Shaping a minibinder against a bacterial rhodanese domain-containing protein

A tryptophan, with its broad indole ring, is the most distinctive residue of the site considered here. It lies on a helix of the target, a bacterial rhodanese domain-containing protein, and the binder is a helical minibinder of 79 residues. Every structure and outcome below is a computed prediction, and no binding has been measured.

Target sequence: MSVSEQYAYYQHKLAWEMDAWDLFTARQAGENIVVVDGRNARAFQQEHIPGAINLPHRQLSAGTTRHLATDALYVCYCDGIGCNGSTHTALKLLALGFCVKELTGGLVWWKQEGYATNGDAGQSGQEMQCGCR

Starting binder sequence: SSPALEALRALSRRAAEAVDRGEMTPDEYLRAMRAFLEAHAGTDPDVSRKMTAFKLLQERPFSPEEKVFRMQRSVSRRQ

Co-folded model of the target and the binder:
Amino acid sequence: MSVSEQYAYYQHKLAWEMDAWDLFTARQAGENIVVVDGRNARAFQQEHIPGAINLPHRQLSAGTTRHLATDALYVCYCDGIGCNGSTHTALKLLALGFCVKELTGGLVWWKQEGYATNGDAGQSGQEMQCGCR
Amino acid sequence: SSPALEALRALSRRAAEAVDRGEMTPDEYLRAMRAFLEAHAGTDPDVSRKMTAFKLLQERPFSPEEKVFRMQRSVSRRQ
């Protein structure tokens, strides 16, 4: 691998990834971002980034994505370090013509930064979904 | 994208590069960004969103260097 190829790789890595702070602030600023959870439906139901949509990467197709806005930035995540699901999700969405980035560190790092998560009654939703609503 | 957003991107890129070379301090970068954002945010929605990101960034105890990095990443993001 040449030095020029490595430069291109690392430049693209900086351009095509976001960390949790980048995502949090971009959404609070009102940027047109859709967060994509590429994990299976059970993992999504247990706990996920608020507002994320669940598109398990093995189910991604033109059919399952025909309703998606074409002018949004799609930020893909999975569990965390060692989970390649978000890369698979990003590749498939890119092949379908969507603008994509990966969320560095996935759900694990999102939680480590102290940001809120949503989840169902198995996590009971006690702290996040107060039953009074 | 709007001419104001492209001008902001160009300013941020040149200033961030100057910071990397030691020709500009991080605080000078942040002051230049604030001045541009204050001048243009009221008339351009994309610039207004970057002003919002800038304000949120100032509320965090990041180092000046980290603020430059994060602000440049925010500004360079395509809409």

Each trial makes one change to the template, meaning the best design so far. The first template is the starting binder, which the model cannot place on the target with confidence.

Trial 1. Introduced into the template, S to H at position 74 produces a predicted loss in binding to the target. The change replaces a small hydroxyl side chain with an imidazole ring in the binder's fourth helix. Neither version docks reliably, so no contact can explain the loss, and the serine stays.

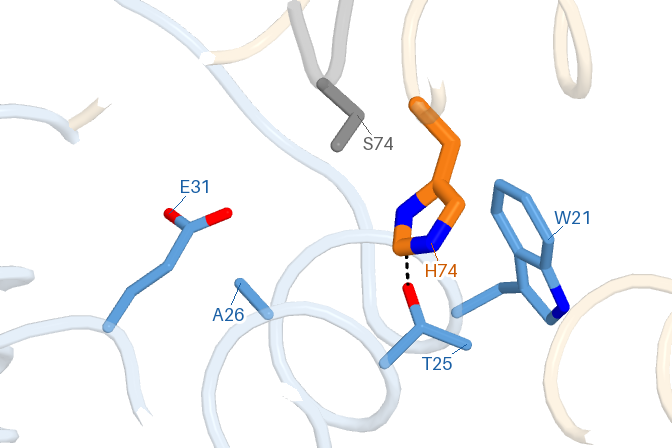
S to H at position 74 near target W21, T25, A26 and E31, with the old side chain in gray, the new one in orange and the target's residues in blue. Dashes in these pictures mark polar contacts in a single prediction; a bond that most other predictions lack is treated as absent in the text.

Trial 2. With T to L at position 52, the binder is expected to bind less tightly. Leucine adds hydrophobic bulk to the third helix, but the binder's placement remains uncertain and the cause cannot be traced. The threonine is kept.

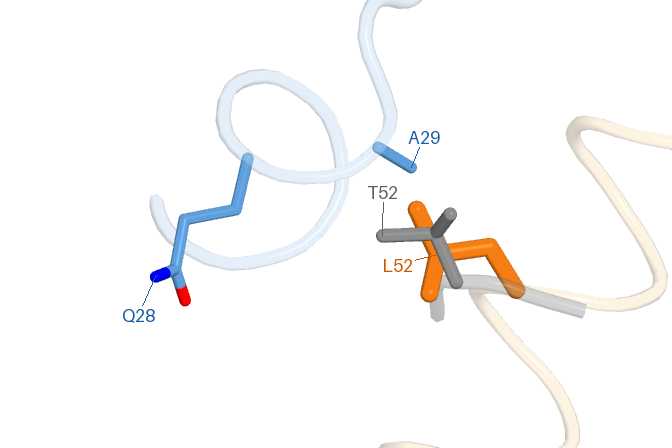
T to L at position 52, with target Q28 and A29.

Trial 3. When R to L at position 77 is applied, contact with the target should strengthen greatly. The binder now has a credible pose, in which L77, in the tail after the fourth helix, rests against target E31 and L73. A compact hydrocarbon side chain probably suits the target's leucine and the aliphatic stem of its glutamate better than a long, charged arginine does. This variant becomes the template.

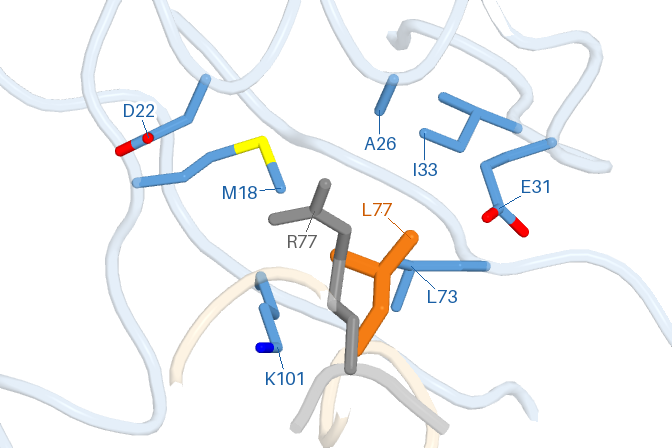
R to L at position 77, with target M18, D22, A26, E31, I33, L73 and K101.

Trial 4. R to K at position 49 is evaluated for its effect on binding, and the predicted call is favorable. In the third helix, the arginine lies against target G30 and E31 and forms a salt bridge with the latter. Lysine keeps the packing without the bridge, while binder R73 gains packing against target D22. That particular ion pair therefore seems dispensable, and the slimmer lysine may let the binder settle better. K49 is carried forward.

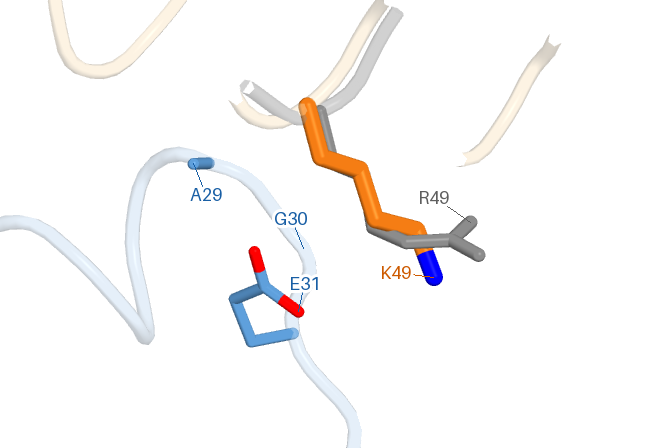
R to K at position 49, with target A29, G30 and E31.

Trial 5. On assessment of R to P at position 78, the binder is predicted to underperform the template. This tail arginine hydrogen-bonds to the backbone of target T70 and D71 and packs against target D71 and C99. Proline only grazes target E31, and binder L77 loses touch with target L73. Proline has no hydrogen-bond donor and restricts the backbone, which may both release the tail and displace its neighbor. R78 stays.

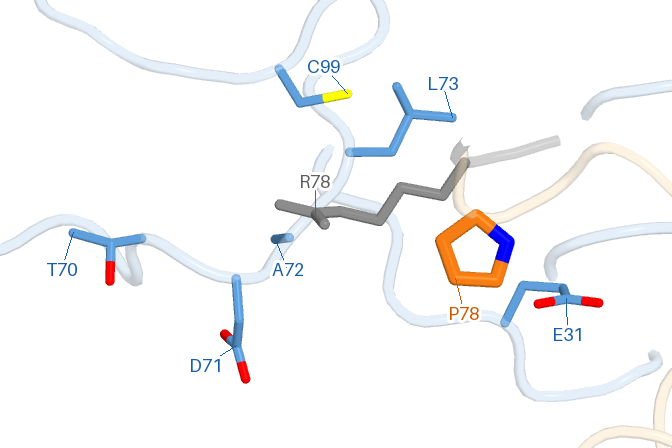
R to P at position 78, with target E31, T70, D71, L73 and C99.

Trial 6. Per the model, R to Q at position 78 probably leaves affinity for the target about the same. Glutamine preserves the hydrogen bond to the backbone of target D71 and packs against target L73, although the contacts with target T70 and C99 go, as does the packing of binder R73 on target D22. The position appears to need hydrogen bonding more than positive charge. The template is unchanged.

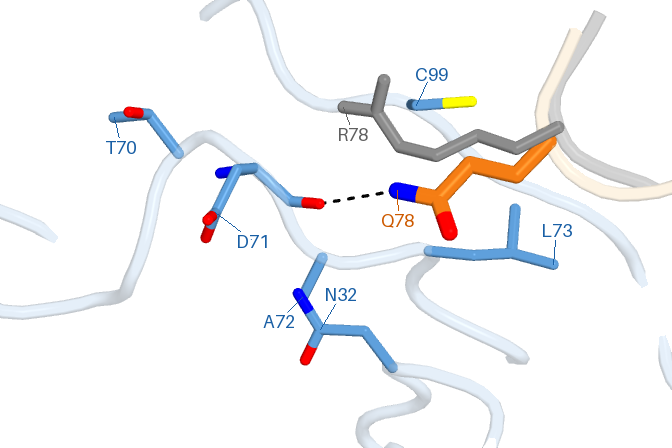
R to Q at position 78, with target T70, D71, L73 and C99.

Trial 7. Introduced into the template, R to N at position 73 produces a large predicted loss in binding. From the fourth helix, the arginine hydrogen-bonds to the backbone of target L14 and E17, packs on target M18 and D22, and forms a salt bridge with D22. With asparagine, the model no longer finds a dependable pose. A short, neutral amide presumably cannot span these partners or complement the aspartate, and R73 is retained.

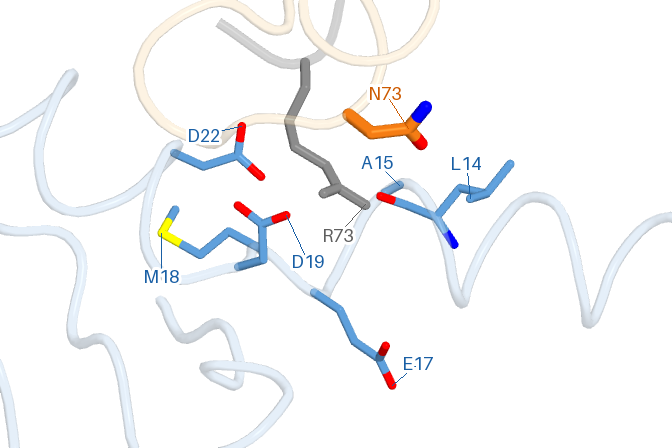
R to N at position 73, with the variant laid onto the earlier design's pose beside target L14, E17, M18 and D22.

Trial 8. With R to E at position 60, the binder is expected to bind more tightly. In the loop between the third and fourth helices, the arginine packs on target W21 and pairs with target E113. Glutamate gives up that salt bridge but keeps the packing and adds a hydrogen bond to W21. A carboxylate is a natural acceptor for the indole NH, and this bond may outweigh the lost ion pair. E60 joins the template.

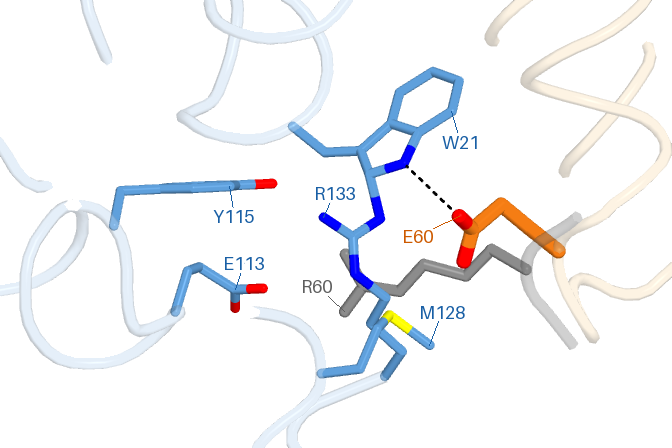
R to E at position 60, with target W21, E113, Y115, M128 and R133.

Trial 9. When R to P at position 78 is applied to this newer template, contact with the target should weaken. Here the arginine bonds to the backbone of target D71 and packs on target D71 and L73, whereas proline packs on target L73 and C99 with no hydrogen bond. Binder L77 loses both its packing on target L73 and its backbone hydrogen bond to target K101, and binder R73 stops packing on target D22. As in trial 5, proline seems to disturb the tail beyond its own position, and it is not adopted.

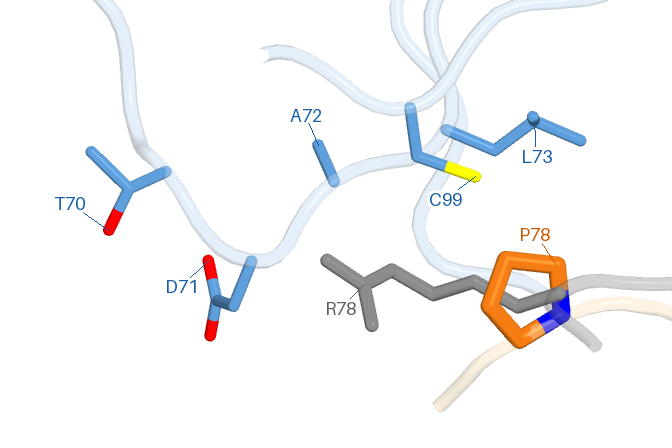
R to P at position 78 in the newer template, with target T70, D71, A72, L73 and C99.

Trial 10. R to Y at position 70 is evaluated, and the predicted call on binding is strongly unfavorable. This fourth-helix arginine forms salt bridges with target D19 and D22 while lying against target W21. The tyrosine variant cannot be placed with confidence. Its ring could in principle pack on tryptophan, but it offers the two aspartates no positive charge, which is the likely deficit. R70 remains.

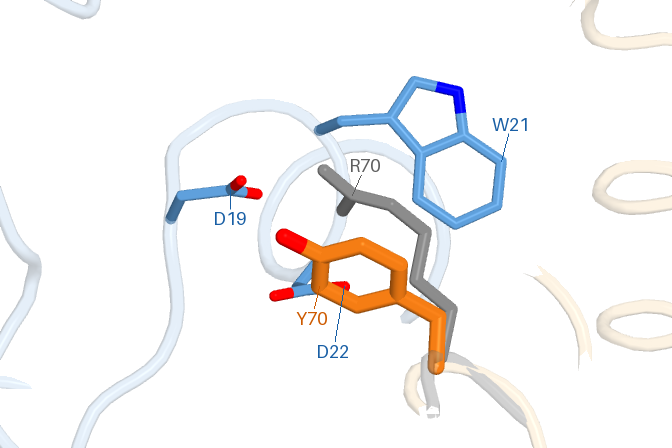
R to Y at position 70, with the variant laid onto the earlier design's pose beside target D19, W21 and D22.

Trial 11. On assessment of P to V at position 61, the binder is predicted to fall far below the template. Neither residue makes a lasting contact with the target, although the distant backbone hydrogen bond from binder L77 to target K101 disappears. The contacts hardly explain so large a loss. Proline may hold the loop in a shape that presents its neighbors, E60 and F62, to the target, and it is kept.

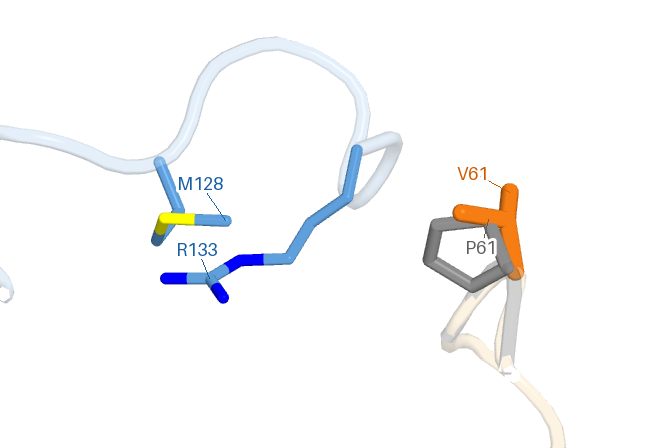
P to V at position 61, with target M128 and R133.

Trial 12. Per the model, A to T at position 53 probably makes no real difference to affinity. Both residues, in the third helix, only brush target T25 and A29, which suggests room for a slightly larger side chain but little to gain from one. Binder R73 loses its packing on target D22, without evident cost, as in trial 6. The template keeps alanine.

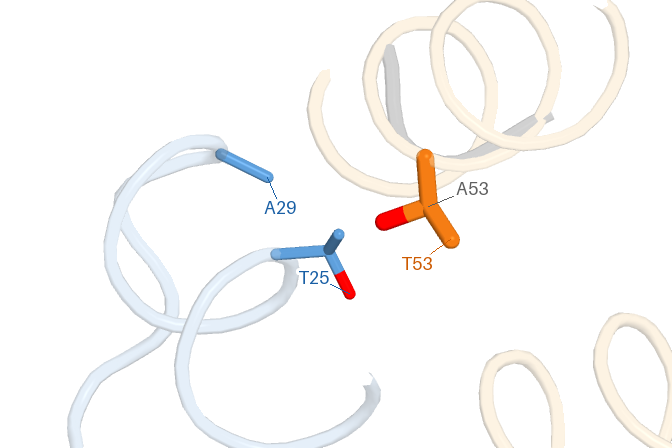
A to T at position 53, with target T25 and A29.

Trial 13. Introduced into the template, R to D at position 70 produces a large predicted loss in binding. The arginine's salt bridges to target D19 and D22 and its contact with target W21 give way to an undetermined pose. Aspartate would bring a negative charge toward two others, so repulsion may compound the missing attraction. The change is discarded.

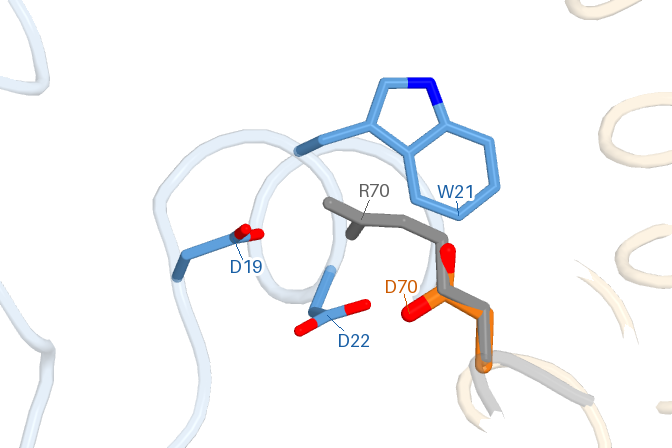
R to D at position 70, with the variant laid onto the earlier design's pose beside target D19, W21 and D22.

Trial 14. With F to L at position 62, the binder is expected to bind much less tightly. The loop phenylalanine packs on target W21, whereas leucine holds no consistent contact. Binder E60 also loses its hydrogen bond to W21, and binder F69 and R73 lose their packing on target L14 and M18, respectively. The aromatic ring seems to brace a wider stretch of the interface than the smaller leucine can, and F62 stays.

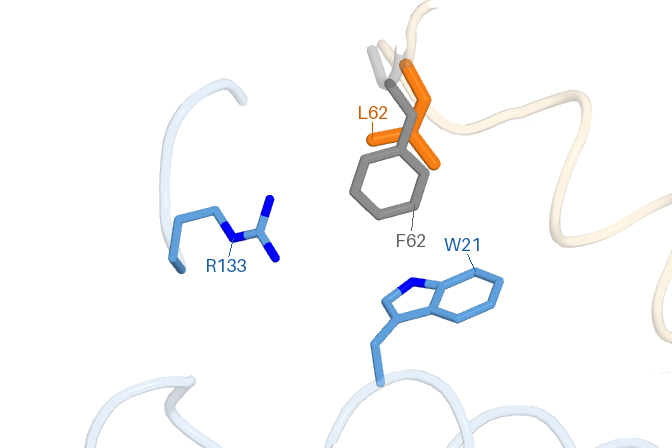
F to L at position 62, with target W21 and R133.

Trial 15. When R to F at position 70 is applied, contact with the target should weaken sharply. No reliable pose remains once the arginine's links to target D19, W21 and D22 are removed. As with tyrosine, an uncharged ring appears to be no substitute for a cation at this acidic patch. The template is unchanged.

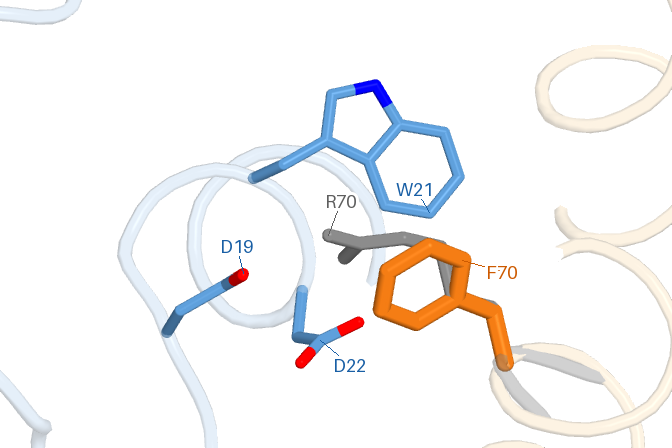
R to F at position 70, with the variant laid onto the earlier design's pose beside target D19, W21 and D22.

Trial 16. S to E at position 76 is evaluated, and the predicted call on binding is unfavorable. At the end of the fourth helix, serine just reaches target K101. Glutamate might be expected to pair with that lysine, yet it makes no stable contact. Binder R73 loses its hydrogen bond to the backbone of target L14 and its packing on target M18, and binder L77 loses its bond to K101. The larger, charged residue may shift the end of the helix, and serine is retained.

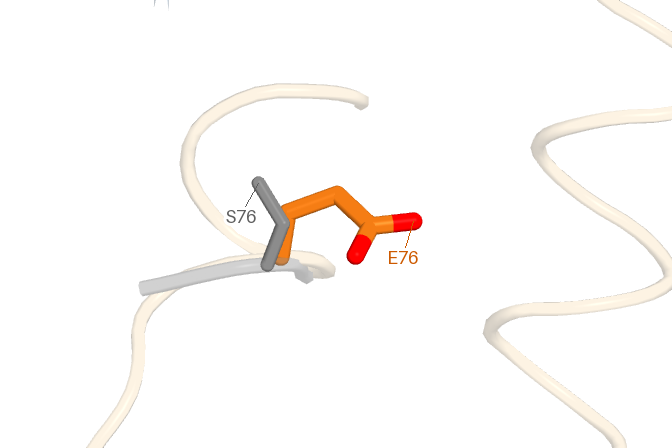
S to E at position 76, with no target residue close enough to be drawn.

Trial 17. On assessment of L to F at position 77, the binder is predicted to underperform the template by a wide margin. Phenylalanine keeps the leucine's packing on target E31 and L73 and extends it to target M18 and A26, but the backbone hydrogen bond to target K101 is lost. Touching more residues need not mean fitting better: the ring may be too bulky to let the tail's backbone approach. L77 stays.

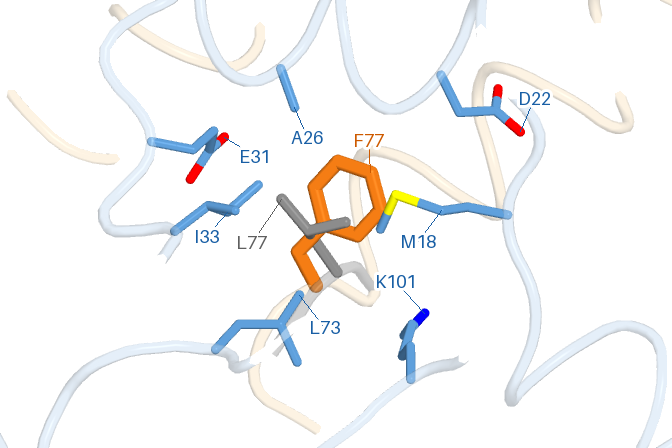
L to F at position 77, with target M18, A26, E31, L73 and K101.

Trial 18. Per the model, L to M at position 57 probably has little effect on affinity. Both side chains pack on target W21 from the third helix, suggesting that either aliphatic surface serves this part of the ring. The template keeps leucine.

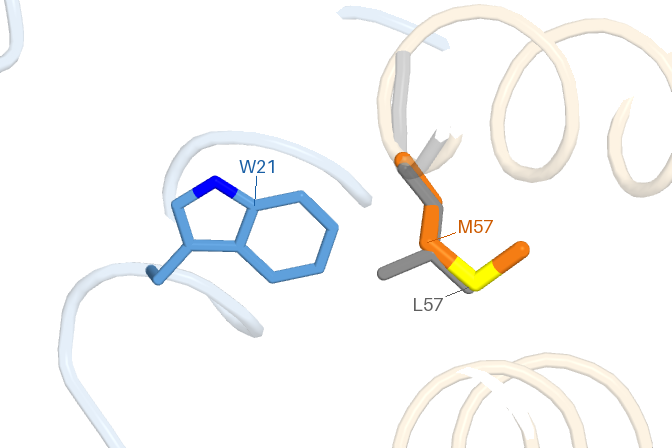
L to M at position 57, with target W21.

Trial 19. Introduced into the template, R to A at position 70 produces a large predicted loss in binding. Alanine removes the groups that meet target D19, W21 and D22, and the pose again becomes uncertain. Because it adds neither bulk nor opposing charge, the result suggests that losing the arginine's own interactions is enough to explain the outcomes with tyrosine, aspartate and phenylalanine too. R70 is kept.

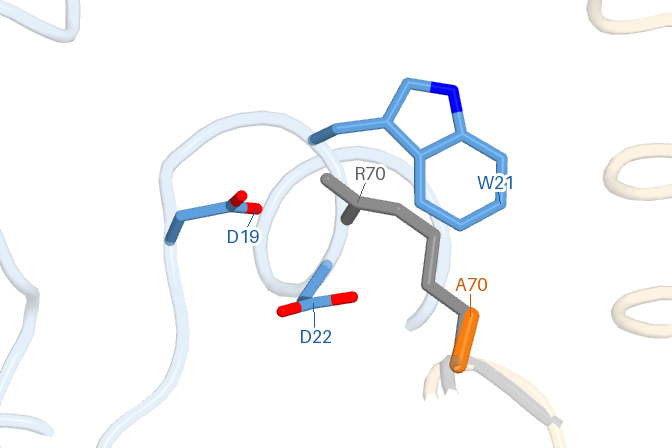
R to A at position 70, with the variant laid onto the earlier design's pose beside target D19, W21 and D22.

The best design overall is the template from trial 8, which carries R to L at position 77, R to K at position 49 and R to E at position 60. It is predicted to bind far better than the starting binder, and its interface is modelled with confidence.

Final binder sequence: SSPALEALRALSRRAAEAVDRGEMTPDEYLRAMRAFLEAHAGTDPDVSKKMTAFKLLQEEPFSPEEKVFRMQRSVSLRQ

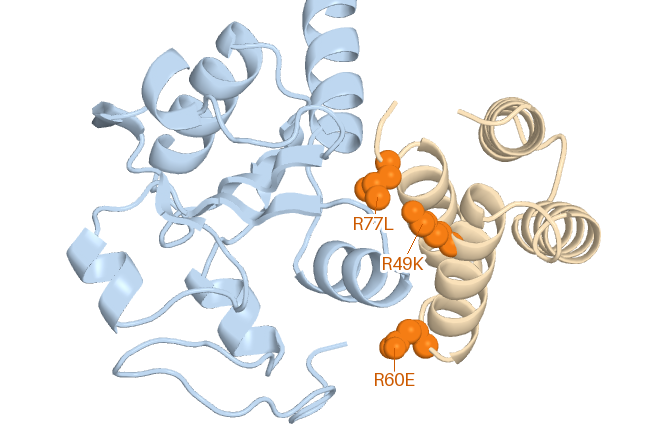
The whole final complex, with the target in pale blue, the binder in pale orange and the side chains that differ from the start as orange spheres.

The predictions favor a binder that surrounds target W21 and meets the acidic residues beside it. At the tryptophan, they favor an aromatic ring at binder position 62, a hydrogen-bond acceptor such as glutamate at 60, and leucine or methionine at 57, with proline kept at 61. They favor arginine at 70, for target D19 and D22, and at 73, for D22 and the backbone of target L14 and E17. In the tail, they favor leucine at 77, beside target E31 and L73 with its backbone bonded to target K101, and arginine or glutamine at 78 to bond with the backbone of target D71.

Around this core, lysine is preferred to arginine at binder position 49, against target G30 and E31. Binder K50 pairs with target E31, T52 and L56 cover target T25, Q28 and A29, and F69 rests on target L14, though no trial tests these contacts in a docked template. The changes to avoid, according to the predictions, are removing either arginine at 70 or 73, putting leucine at 62 or valine at 61, enlarging 77 to phenylalanine or restoring its arginine, and placing glutamate at 76 or proline at 78.